Biochemist: What surface does this nanobody cover on its target, the cell division protein ZapA from Ectothiorhodospiraceae?

The target sequence is: MSQSSEPVRITIMGKEYHVACPPEERADLFASASLIDERMRELRDGGRVVGAERIAVMVALNLAHEKLECQEELERMKKGGADAPERLHALAERIEQNLGRESDTRPNPETGRPPQS

The starting nanobody is: QVQLVESGGGLVQAGGSLRLSCAASGFTVSNFAMAWFRRAPGKEREFVAAITPDGDRTYYTDSVKGRFTISRDHAKNTVSLQMNSLRPEDTAVYYCARAINHFNLDRPEGMDYWGQGTRVTVSA

This is the structural model for those sequences.
Amino acid sequence: MSQSSEPVRITIMGKEYHVACPPEERADLFASASLIDERMRELRDGGRVVGAERIAVMVALNLAHEKLECQEELERMKKGGADAPERLHALAERIEQNLGRESDTRPNPETGRPPQS
Amino acid sequence: QVQLVESGGGLVQAGGSLRLSCAASGFTVSNFAMAWFRRAPGKEREFVAAITPDGDRTYYTDSVKGRFTISRDHAKNTVSLQMNSLRPEDTAVYYCARAINHFNLDRPEGMDYWGQGTRVTVSA
């Protein structure tokens, strides 16, 4: 009996999906599904984005933005000075936590968005 | 049940400091961009500060830049606004809000939940 070729069942917003996944990657798949499910349910509860497709697209856009921010920070730390190893360890922890949790809280008071119109 | 509850407002003299806190329940603060807005008497609600979910980036309206600091505490599920060097024009009701996305952080229409507000009065 081969388990490496069997689809794994995940649930997102109450709907089941079957994804081919080797056993060694299943923990990451479940964590990813849980992250997406939590984000989608929380956004749906706000009532301003209606429909599973629109909610999923909004969650995807937000996650893509977070990924781009993390990539920029990681690239800066690869070029960085004397404390780069410590910063890379902290960023790796933040990325791991971002599969469900934590962000870098370094202060950046000079980088404001334009004021609202 | 989603709730945002602000605290820490009060009366303070010009040049003083206050720290506002926003306790969130019913969702994970780290999953959303969060923002502070304020409304002065007779004016529309205006953007003050925002923080993205991973804490990498913070944004401020020009009039508070260098004086206010937004931060997040994941363990407490809170967002805070440290306000230093306060001026009489900072007098307002301050509202914590949760953003629908990362792209409309300075617009009230980009928020799906609001706190009740906490009053800050800065005397000359």
């Amino acid at each position: 009996m081969s388990q490496s070729s069997e689809p794994v069942r995940i649930t997102i917003m109450g709907k089941e999906y079957h994804v081919a996944c080797p056993p060694e990657e299943r923990a990451d798949l479940f964590a990813s599904a849980s992250l997406i499910d939590e984000r989608m349910r929380e956004l749906r509860d706000g009532g301003r984005v209606v429909g599973a497709e629109r909610i999923a697209v909004m969650v995807a856009l937000n996650l893509a933005h977070e990924k781009l921010e993390c990539q920029e920070e990681l690239e800066r730390m690869k070029k960085g000075g004397a404390d780069a190893p410590e910063r890379l360890h902290a960023l790796a922890e933040r990325i791991e936590q971002n599969l469900g949790r934590e962000s870098d809280t370094r202060p950046n008071p000079e980088t404001g968005r334009p004021p609202q119109s | 049940q989603v709730q945002l509850v602000e605290s820490g407002g009060g009366l303070v003299q010009a040049g003083g400091s206050l720290r506002l806190s926003c306790a969130a329940s019913g969702f994970t603060v780290s999953n959303f961009a969060m923002a502070w807005f304020r409304r002065a008497p007779g004016k529309e609600r205006e953007f003050v500060a925002a923080i993205t979910p991973d804490g990498d980036r913070t944004y401020y309206t020009d009039s508070v830049k260098g004086r206010f600091t937004i931060s997040r505490d994941h363990a407490k599920n809170t967002v805070s606004l440290q306000m230093n060097s306060l001026r009489p024009e900072d007098t307002a009701v301050y509202y914590c809000a949760r953003a629908i996305n990362h792209f409309n952080l300075d617009r009230p229409e980009g928020m799906d939940y609001w706190g009740q507000g906490t009053r800050v009065t800065v005397s000359a």

Structural biologist: It covers a mostly helical, glutamate-rich surface with a few hydrophobic side chains and a short loop. Every structure and binding effect here is computed, with none measured. Residues are numbered sequentially along each chain, without an antibody scheme.

Biochemist: What does D54H in CDR2 do?

Structural biologist: Predicted binding is essentially unchanged, so the parent sequence stays. The binder's Asp54 lies near the like charge of target Glu69, whereas His54, in a shifted pose, rests against target Glu66 and hydrogen-bonds to it. These contacts don't explain the lack of gain.

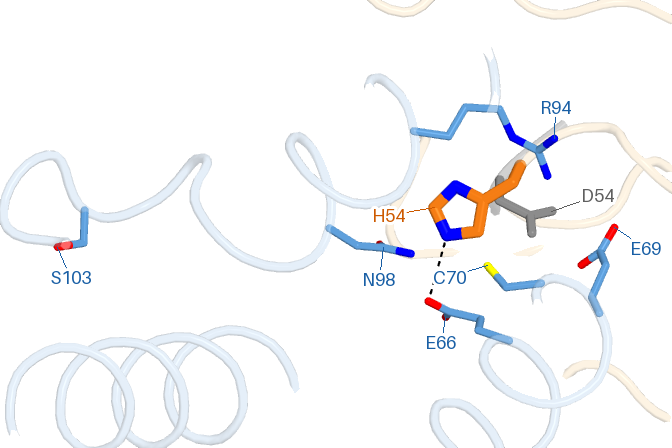
D54H near target Glu66 and Glu69, with the old side chain gray, the new one orange and target residues blue. The close-ups each come from a single predicted structure, whose polar contacts are dashed; some don't hold up in repeat predictions, and the text doesn't count them.

Biochemist: And D106L, in CDR3?

Structural biologist: That is predicted to weaken binding. The binder's Asp106 only grazes target Gln116, yet the mutant has no reliable pose. Perhaps the aspartate supports the shape of CDR3.

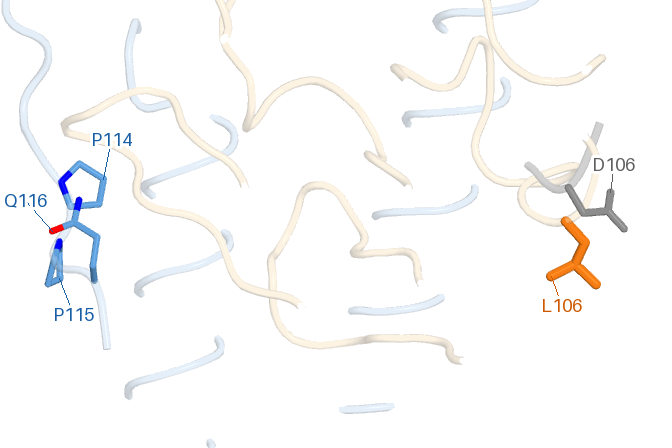
D106L beside target Pro114, Pro115 and Gln116.

Biochemist: What about adding a hydroxyl in CDR1, with F27Y?

Structural biologist: The mutation is predicted to strengthen binding, and it enters the parent sequence. Both rings lie against target Glu42. The pose shifts, but no new contact accounts for the gain.

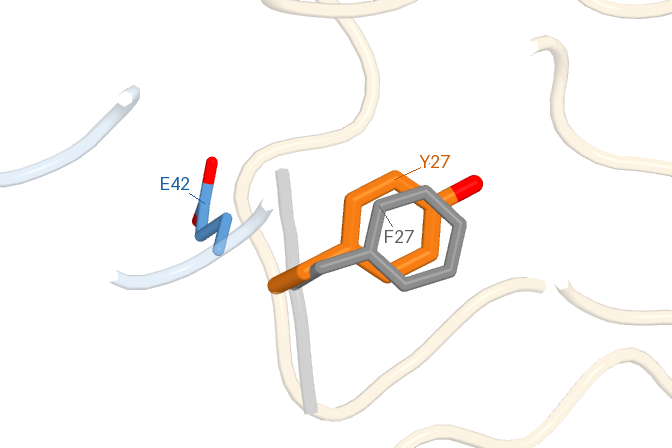
F27Y beside target Glu42.

Biochemist: How does N31D fare in the same loop?

Structural biologist: It is predicted to weaken binding sharply. The binder's Asn31 hydrogen-bonds to target Arg39 and Glu42, and the mutant cannot be placed with confidence. Aspartate lacks the amide's hydrogen-bond donor and would probably repel Glu42.

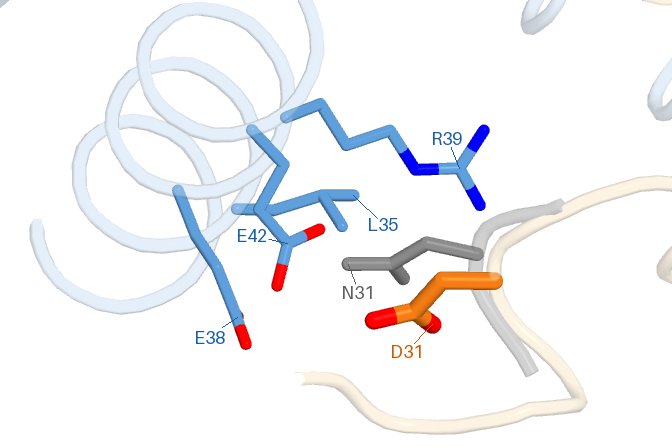
N31D laid onto the parent's pose, near target Glu38, Arg39 and Glu42.

Biochemist: What happens with D112T in CDR3?

Structural biologist: Binding is predicted to weaken greatly. The binder's Asp112 sits against target Gly46 and Arg48, and no dependable pose emerges with threonine. A negative charge may suit that arginine, or a branched side chain may fit poorly.

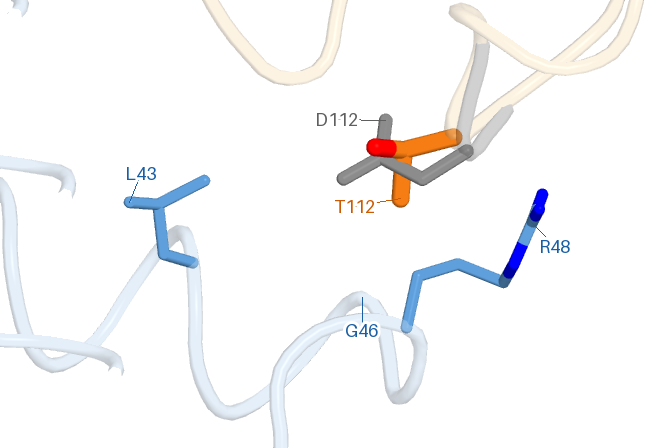
D112T laid onto the parent's pose, near target Leu43, Gly46 and Arg48.

Biochemist: Suppose Y27F in CDR1 comes together with F103R in CDR3?

Structural biologist: The pair is predicted to weaken binding severely, leaving the pose uncertain. It undoes the tyrosine beside target Glu42 and removes the binder's Phe103 ring from target Leu61 and His65. Arginine plausibly suits that partly hydrophobic patch poorly, but no mutant isolates its effect.

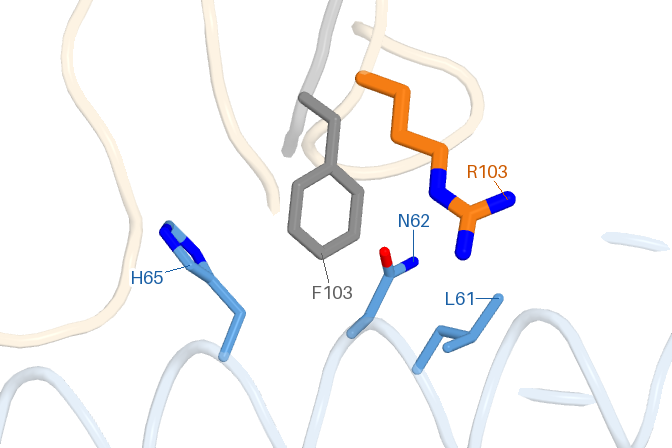
F103R laid onto the parent's pose, near target Leu61, Asn62 and His65.

Biochemist: Back in CDR2, what does D54S give?

Structural biologist: It is predicted to strengthen binding, and joins Tyr27 in the parent sequence. In the Tyr27 background, the binder's Asp54 has no consistent partner, while Ser54 brushes target Glu69 in a shifted pose. Shedding negative charge may help, although histidine also does that without a gain, so small size probably matters too.

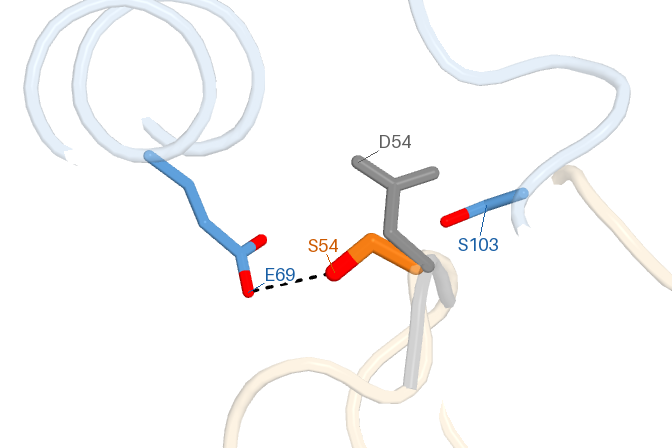
D54S near target Glu69 and Ser103, with the old binder laid onto the new pose.

Biochemist: And one methyl group more, S54T?

Structural biologist: Predicted binding weakens, so serine stays. The pose moves, and the binder's Thr54 meets target Glu66 and hydrogen-bonds to Glu69, which serine only brushes. The added contacts don't explain the loss, though a preference for a very small residue would fit.

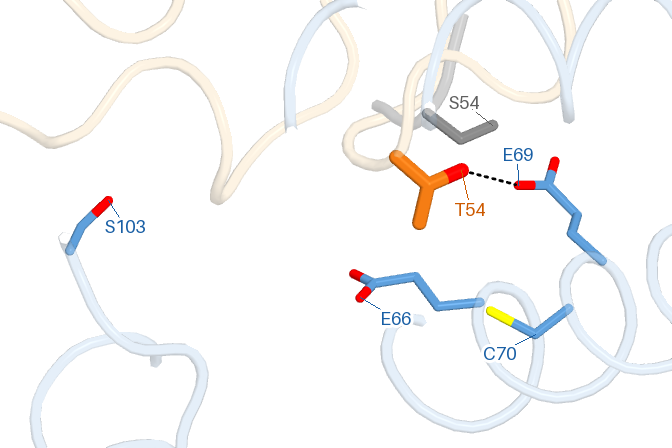
S54T near target Glu66 and Glu69.

Biochemist: What about R57F, also in CDR2?

Structural biologist: This mutation is predicted to weaken binding. The binder's Arg57 forms a salt bridge with target Glu72. Phenylalanine lies against target Glu69 and Glu72 instead, and a nonpolar ring is presumably a poorer partner for two carboxylates.

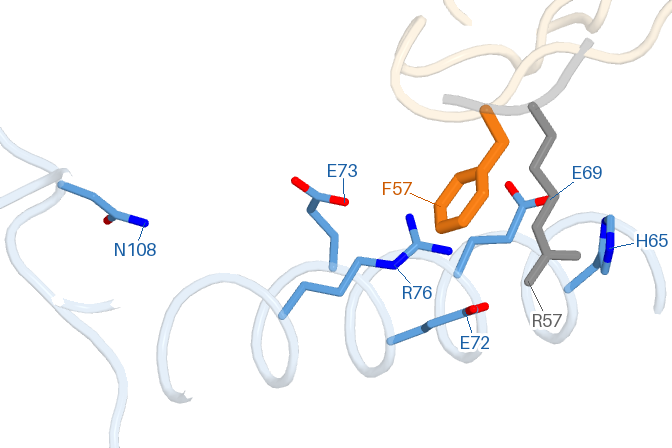
R57F near target His65, Glu69 and Glu72.

Biochemist: How does CDR3 respond to H102F?

Structural biologist: A large weakening of binding is predicted. The binder's His102 nestles against target Asn62, His65 and Glu66, with a backbone hydrogen bond to Asn62, while the mutant has no trustworthy pose. This polar site seems to prefer the smaller ring, which can hydrogen-bond.

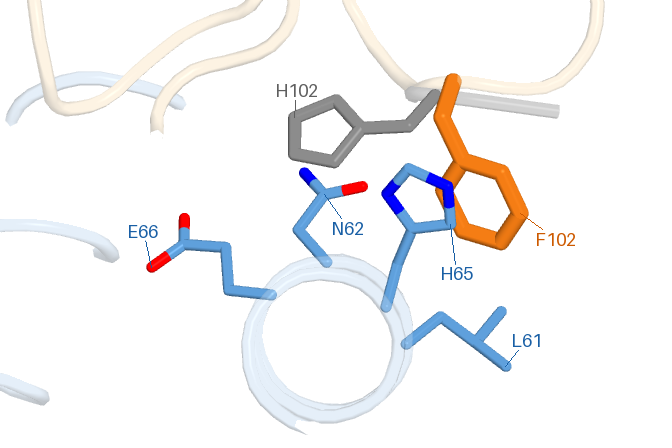
H102F among target Leu61, Asn62, His65 and Glu66.

Biochemist: What of V29F in CDR1 combined with D56G in CDR2?

Structural biologist: Together they are predicted to strengthen binding, and both enter the parent sequence. Binder position 29 has no stable target contact either way. The binder's Asp56 sits near target Glu73, whereas Gly56 lightly touches target Glu69. As the pose shifts, binder His102 gains a hydrogen bond to target Glu66, and binder Phe32 leaves target Leu43. Relief of charge repulsion is plausible, but neither mutation can be credited alone.

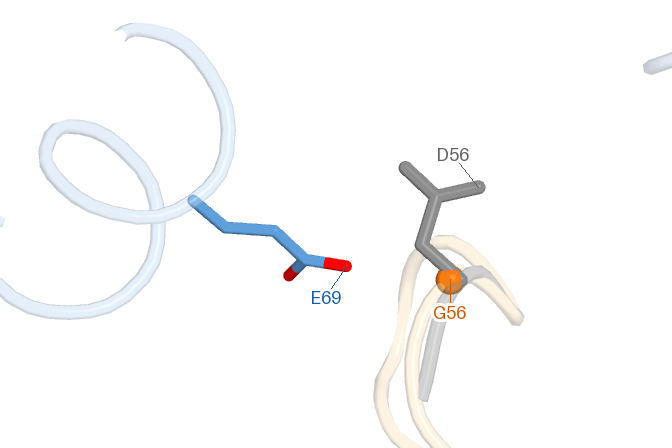
D56G near target Glu69, with the old binder laid onto the new pose.

Biochemist: What does a bulkier residue do in CDR3, with N101W?

Structural biologist: It is predicted to weaken binding. The binder's Asn101 touches target Met58, and tryptophan reaches target Leu61 as well. However, the pose changes and the neighboring His102 loses its hydrogen bond to target Glu66, so the bulk may displace the loop.

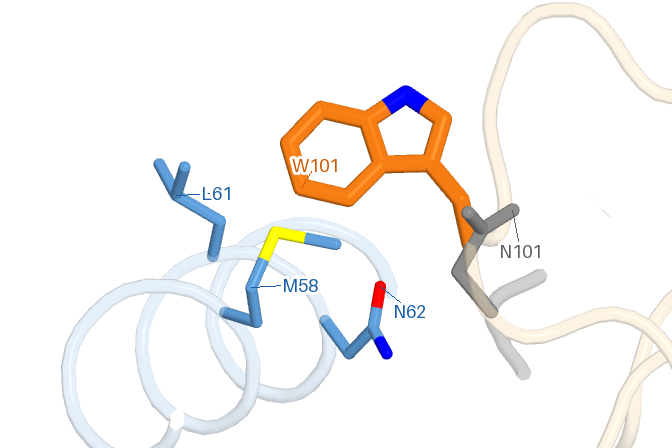
N101W near target Met58, Leu61 and Asn62.

Biochemist: And reversing a charge in CDR2, with R57D?

Structural biologist: Binding is predicted to weaken. The binder's Arg57 now hydrogen-bonds to target His65 besides pairing with Glu72. Aspartate gives up both and sits near target Glu69, which probably repels it. In the shifted pose, binder His102 gains a hydrogen bond to target His65, apparently too little to compensate.

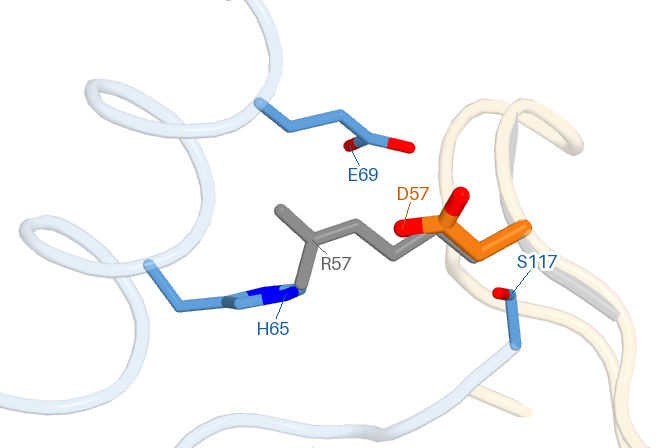
R57D near target His65 and Glu69, with the old binder laid onto the new pose.

Biochemist: What if F32Y in CDR1 accompanies H102F?

Structural biologist: That combination is predicted to weaken binding. The binder's Tyr32 keeps the ring contact with target Glu42 and adds a hydrogen bond, but binder Asn31 loses its own bond to that glutamate. In the altered pose, binder Phe102 trades target Glu66 for Leu61, and binder Phe103 comes away from target Leu61 and His65. The loss is smaller than with H102F alone, but the parent sequence differs, so tyrosine need not be the reason.

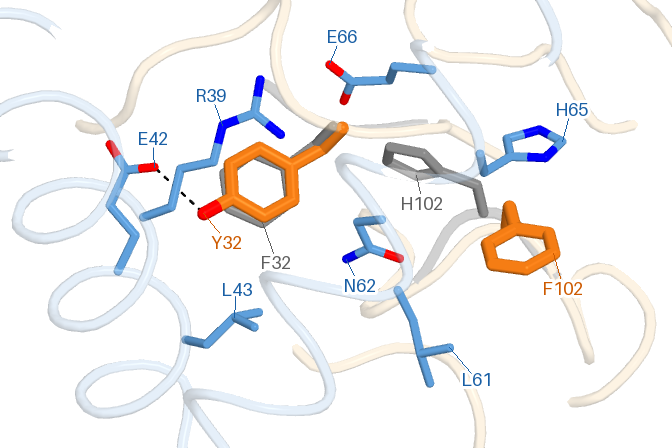
H102F and F32Y, with target Glu42, Leu61, Asn62, His65 and Glu66.

Biochemist: How about T52I in CDR2?

Structural biologist: Predicted binding stays about level, and threonine is retained. The binder's Thr52 skims target His65 and Glu69, while isoleucine settles against His65. The pose adjusts and binder His102 switches its hydrogen bond from target Glu66 to His65, possibly an even exchange.

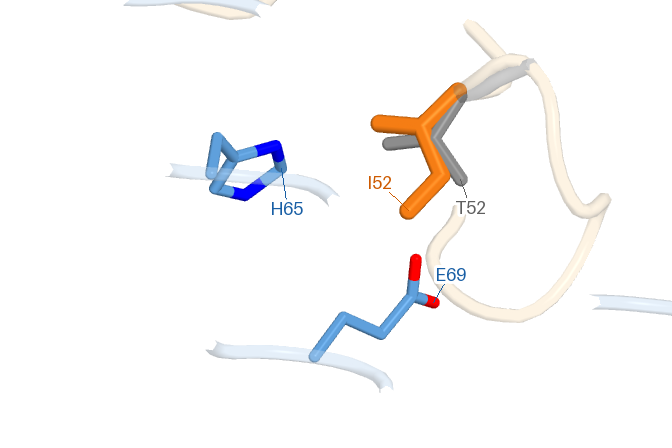
T52I near target His65 and Glu69, with the old binder laid onto the new pose.

Biochemist: Which sequence comes out best overall?

Structural biologist: The one carrying F27Y, V29F, D54S and D56G is predicted to bind far more strongly than the start, with moderate confidence in its modelled interface.

Its sequence is: QVQLVESGGGLVQAGGSLRLSCAASGYTFSNFAMAWFRRAPGKEREFVAAITPSGGRTYYTDSVKGRFTISRDHAKNTVSLQMNSLRPEDTAVYYCARAINHFNLDRPEGMDYWGQGTRVTVSA

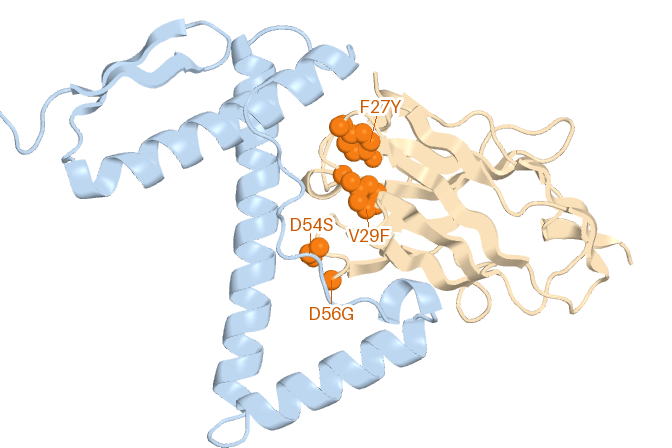
The final complex, with the target pale blue, the binder pale orange and side chains that differ from the start as orange spheres.

Biochemist: So what does this target want from a binder?

Structural biologist: In CDR3, the predictions favor histidine at 102 against target Asn62, His65 and Glu66, aspartate at 112 beside target Arg48, and probably phenylalanine at 103 on target Leu61. In CDR1, they favor tyrosine at 27 and an amide at 31 bridging target Arg39 and Glu42. CDR2 faces glutamates and does best with arginine at 57 for target Glu72, and a small serine at 54, which hydrogen-bonds to target Glu69 in the final model. Glycine at 56 is supported only together with phenylalanine at 29.

The predictions disfavor acidic residues at binder positions 31 and 57, phenylalanine at 57 or 102, tryptophan at 101, leucine at 106 and threonine at 54 or 112. On this surface, they appear to reward matched charge and polarity more than added contact.